# Substitutions in a minibinder against a THAP4-like beta-barrel

The binder covered a patch of beta-strands and neighboring loops, where aromatic and aliphatic side chains lay among charged ones, mostly acidic. This surface belonged to a THAP4-like heme-binding beta-barrel domain-containing protein from Actinophytocola, and the 88-residue minibinder met it with helices 1 and 2.

Target sequence: MDELVGEWSSKASGLHHSTFEDEAFGFLASGDGWYQFSRPDYADIAYFHWRRTGPGQIELTWLAAREIFGGVVTEQSPESERPSLSYRVGEENTPLGGRTVVLRLNPAVGLASEFGLVSRTPVPMAKGDLR

Starting binder sequence: MSQAERLVRIVERTLETLEGAIDAYEEFSGSDPEEERALLILLERKYRRLSRAVEENGDKFSERTQRKADEFLDRFERLIERREERQQ

All structures and binding effects here were predicted, not measured, and may be mistaken. Each trial was compared with the baseline, the best design up to that point. Every substitution was made in the binder.

## Trial 1: R6N

R6N ranked far worse than the starting design. In helix 1, Arg6 had rested against the target's Tyr35 and formed salt bridges with its Asp44 and Glu79. Short, neutral asparagine probably replaced neither the packing nor the charge pairing, although the variant could not be placed reliably on the target.

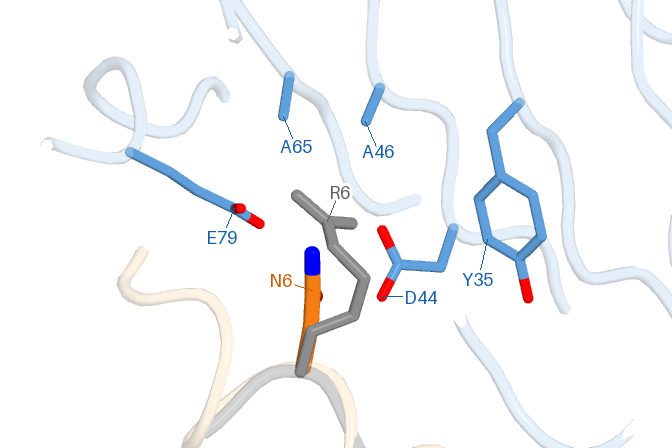
R6N laid onto the earlier pose near target Tyr35, Asp44 and Glu79, with the old side chain gray, the new one orange and target residues blue. Each close-up shows one of several predicted models, with close polar atoms joined by dashes; some don't hold up in repeat predictions, and the text doesn't count them.

## Trial 2: R9F and E16R

Together, R9F and E16R ranked far worse, leaving no dependable pose. Both removed salt bridges from helix 1: Arg9 had paired with the target's Asp44 and Glu67, and Glu16 with its Arg39. Phenylalanine cannot pair with acids, and arginine at 16 might repel the target's Arg39, so either could have been responsible.

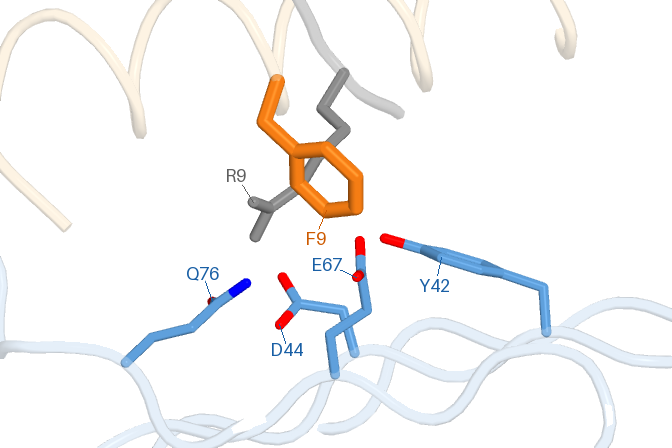
R9F with target Tyr42, Asp44, Glu67 and Gln76.

## Trial 3: R9E

On its own, R9E ranked far worse. The new contacts were uncertain, but the substitution put a negative charge where arginine had bridged the target's Asp44 and Glu67. Attraction likely turned into repulsion.

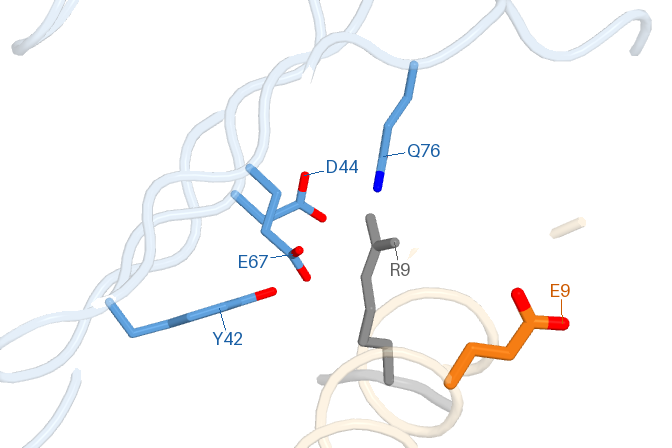
R9E beside target Asp44 and Glu67.

## Trial 4: R49F

With R49F, the design ranked far worse and had no trustworthy pose. Arg49, in helix 2, had lain against the target's Leu111 and Ala112 while forming a salt bridge with its Glu114. A phenyl ring offers greasy surface but no polar partner for that acid, which may explain the drop.

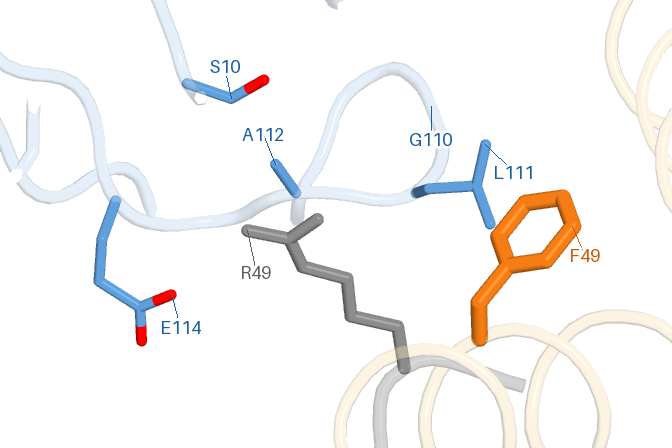
R49F near target Leu111, Ala112 and Glu114.

## Trial 5: R49I

R49I ranked worse, by a smaller margin than phenylalanine had. Its placement was also unresolved. Isoleucine likewise cannot hydrogen-bond to the target's Glu114, suggesting that hydrophobic packing alone was insufficient here.

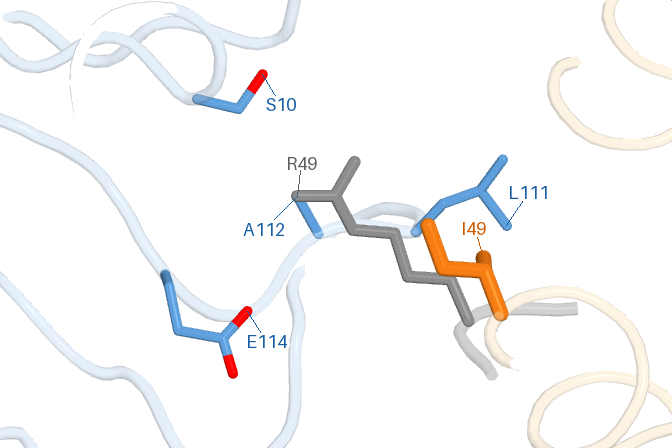
R49I with target Ser10, Leu111, Ala112 and Glu114.

## Trial 6: E16K and R37L

The combination of E16K and R37L ranked worse, with no reliable pose. Arg37, in helix 2, had only grazed the target's Pro95 and Leu96, whereas Glu16 had paired with its Arg39. Reversing that charge was the more obvious suspect, but the two effects were not separated.

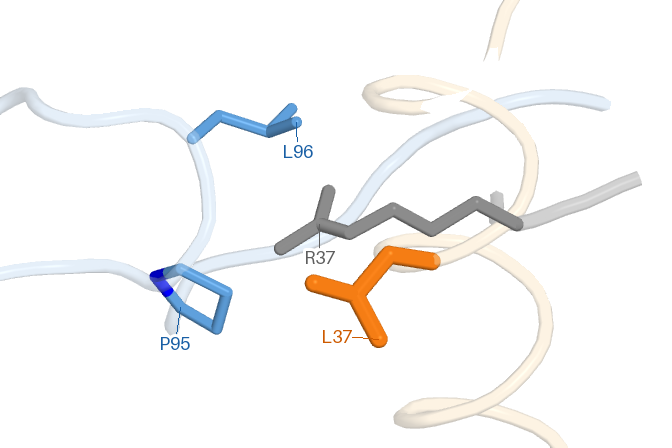
R37L beside target Pro95 and Leu96.

## Trial 7: K46E

Reversing a helix 2 charge with K46E gave a design that ranked worse. Lys46 had formed a salt bridge with the target's Glu21. Two acids facing each other would plausibly repel, though the variant's position was too uncertain to show this.

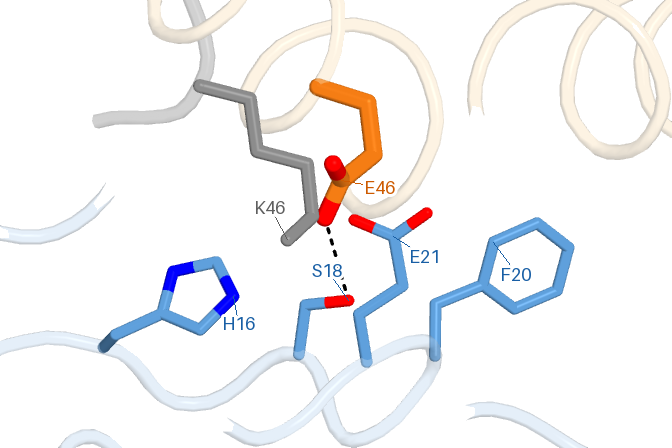
K46E near target Phe20 and Glu21.

## Trial 8: R52Y

R52Y ranked worse. Arg52, in helix 2, had merely brushed the target's Ala108, Leu111 and Ser113, and the tyrosine variant could not be placed with confidence. Such light contacts did not explain the result.

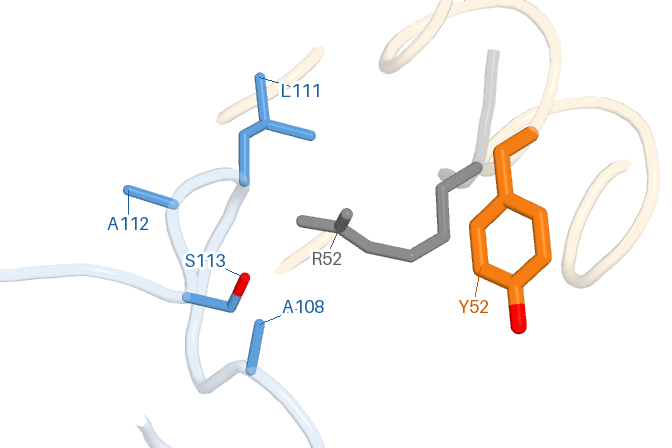
R52Y with target Ala108, Leu111, Ala112 and Ser113.

## Trial 9: V11I and K46L

A design carrying V11I and K46L ranked far worse and lacked a dependable pose. Val11, in helix 1, had scarcely reached the target's Leu111. Isoleucine added bulk there, while leucine at 46 gave up the salt bridge to the target's Glu21. Crowding, lost charge pairing or both could have contributed.

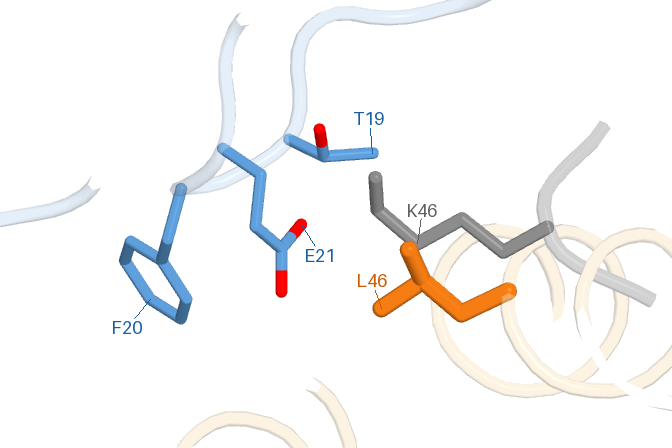
K46L beside target Thr19, Phe20 and Glu21.

## Trial 10: R6K and I10E

R6K with I10E ranked far worse, so the starting design remained the baseline. Ile10, in helix 1, had nestled against the target's Tyr35, Phe37 and Leu111, where burying a glutamate would be costly. Lysine kept the charge of Arg6 but shortened its reach. No reliable pose emerged, and neither substitution could be blamed alone.

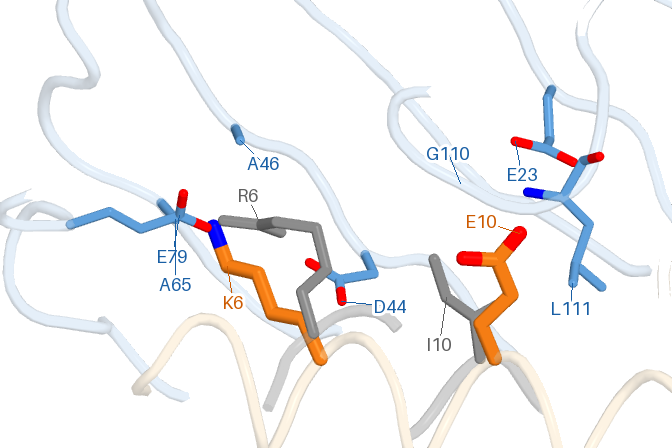
I10E and R6K laid onto the earlier pose, near target Asp44, Glu79, Gly110 and Leu111.

## Trial 11: T14S

T14S ranked better and became the baseline. Thr14, in helix 1, had pressed against the target's Glu21 and Leu111, whereas serine hydrogen-bonded to Glu21. The binder's Arg13 also stopped packing against the target's Arg39. Removing a methyl group may have let the helix settle more comfortably.

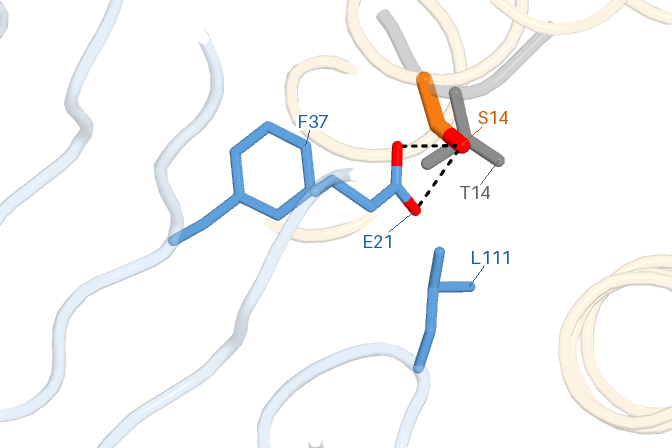
T14S with target Glu21, Phe37 and Leu111.

## Trial 12: S14T and K46L

Pairing the reversion S14T with K46L ranked worse, and the baseline kept Ser14. Threonine retained the hydrogen bond to the target's Glu21, so that bond was not unique to serine, and it again touched Glu21 and Leu111. Leu46 lost the salt bridge to Glu21 and, along with the binder's Leu43, leaned on the target's Phe20. The added hydrophobic contact apparently did not offset the pair's combined cost.

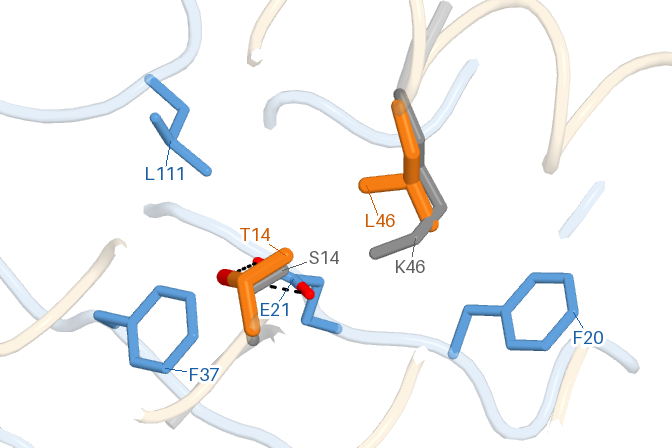
S14T and K46L near target Phe20, Glu21, Phe37 and Leu111.

## Trial 13: R9Q and R37E

R9Q plus R37E ranked far worse, with the pose unresolved. In this baseline, Arg9 had bridged the target's Asp44 and Glu67 and hydrogen-bonded to its Gln76, while Arg37 had bonded to the backbone of its Pro95. Glutamine lacks the charge for those bridges, and glutamate cannot donate that backbone bond. Either loss could have mattered.

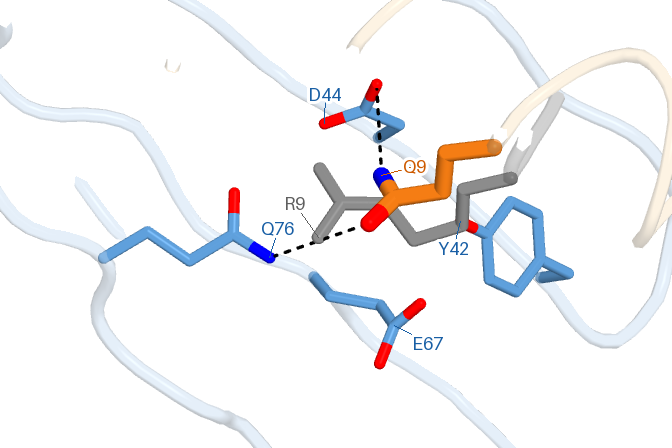
R9Q with target Tyr42, Asp44, Glu67 and Gln76.

## Trial 14: A38K and R49H

A38K and R49H together ranked far better, and both were carried forward. His49 preserved the packing against the target's Leu111 and Ala112 and replaced the salt bridge to its Glu114 with a hydrogen bond, something phenylalanine and isoleucine could not offer. In helix 2, Ala38 had skimmed the target's Leu15 and Leu96, and Lys38 only skimmed its His17.

Elsewhere, the binder's Ser14 gained contact with the target's Phe37, and the binder's Arg45 packed against Glu114 and bonded to the backbone of the target's Ser10. The interface may have seated more closely, but neither substitution could be credited alone.

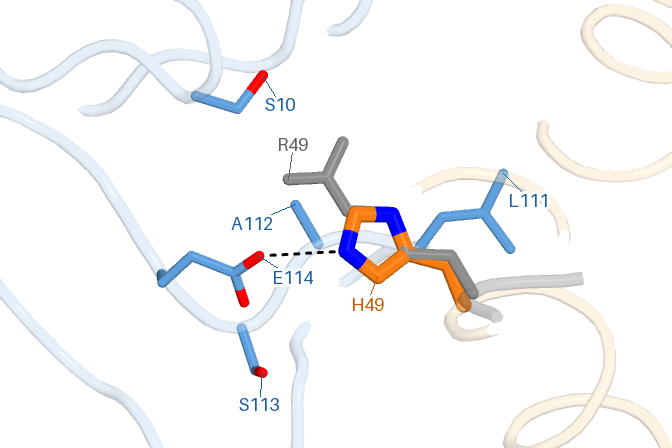
R49H beside target Leu111, Ala112 and Glu114.

## Trial 15: R6F and R13H

The design with R6F and R13H ranked better and took over as the baseline. By this stage Arg6 had been lying against the target's Trp62, without its original salt bridges. Phenylalanine instead covered the target's Tyr35, Asp44, Ile45 and Ala46, suggesting that a large packing surface could serve here without charge.

In helix 1, His13 kept arginine's contacts with the target's Phe37, Arg39, Tyr42 and Phe69, including a backbone hydrogen bond to Arg39. It lost a salt bridge to Glu67 but traded a like-charge encounter with Arg39 for a further hydrogen bond. The binder's Lys46 also gained a salt bridge to the target's Glu23, while the binder's Glu5 came near the like-charged target Glu79. Either substitution might have driven the gain.

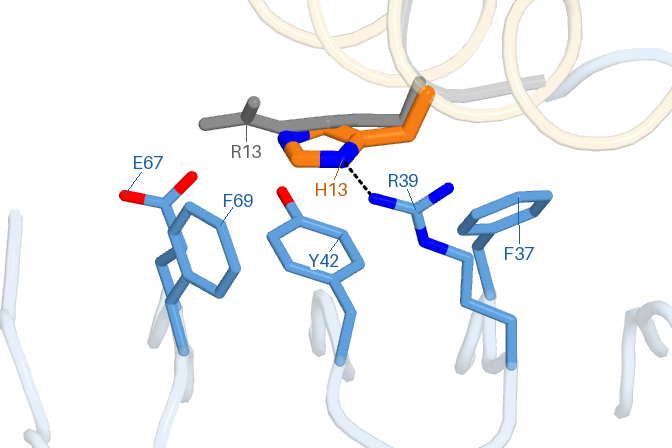
R13H among target Phe37, Arg39, Tyr42, Glu67 and Phe69.

## Trial 16: I10V

I10V ranked about the same and was not adopted. The smaller valine lost contact with the target's Tyr35 but still met its Phe37 and Leu111, which apparently sufficed.

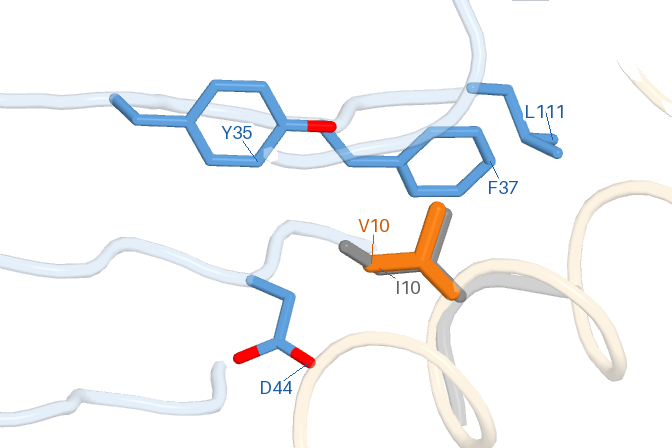
I10V with target Tyr35, Phe37 and Leu111.

## The final design

The best design was that of trial 15, carrying R6F, R13H, T14S, A38K and R49H. It ranked far better than the start, with a confidently predicted interface.

Final binder sequence: MSQAEFLVRIVEHSLETLEGAIDAYEEFSGSDPEEERKLLILLERKYRHLSRAVEENGDKFSERTQRKADEFLDRFERLIERREERQQ

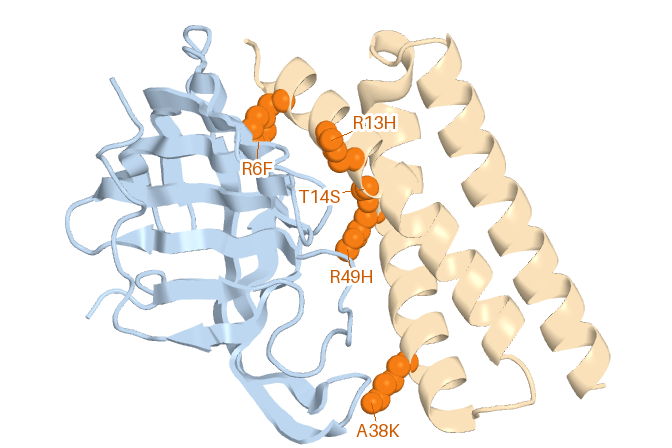
The final complex, with the target pale blue, the binder pale orange and side chains differing from the start as orange spheres.

## What the target wanted

Along helix 1, the predictions favored arginine at binder position 9, facing the target's Asp44 and Glu67. Position 10 suited isoleucine or valine against the target's Phe37 and Leu111, and position 14 suited a small serine near its Glu21. Phe6 and His13 were favored as a pair, providing broad packing and a hydrogen-bond partner for the target's Arg39. Glu16 also paired with that arginine, though it was never tested alone.

Along helix 2, the predictions favored lysine at 46, facing the target's Glu21 and Glu23. Position 49 appeared to need a side chain that could both pack on the target's Leu111 and Ala112 and bond to its Glu114, with histidine, accompanied by Lys38, doing best.

The predictions argued against acids at 9 or 46, asparagine at 6, purely hydrophobic residues at 49 and tyrosine at 52. On weaker evidence from paired substitutions, they also discouraged an acid at 10, a positive charge at 16 and leucine at 46.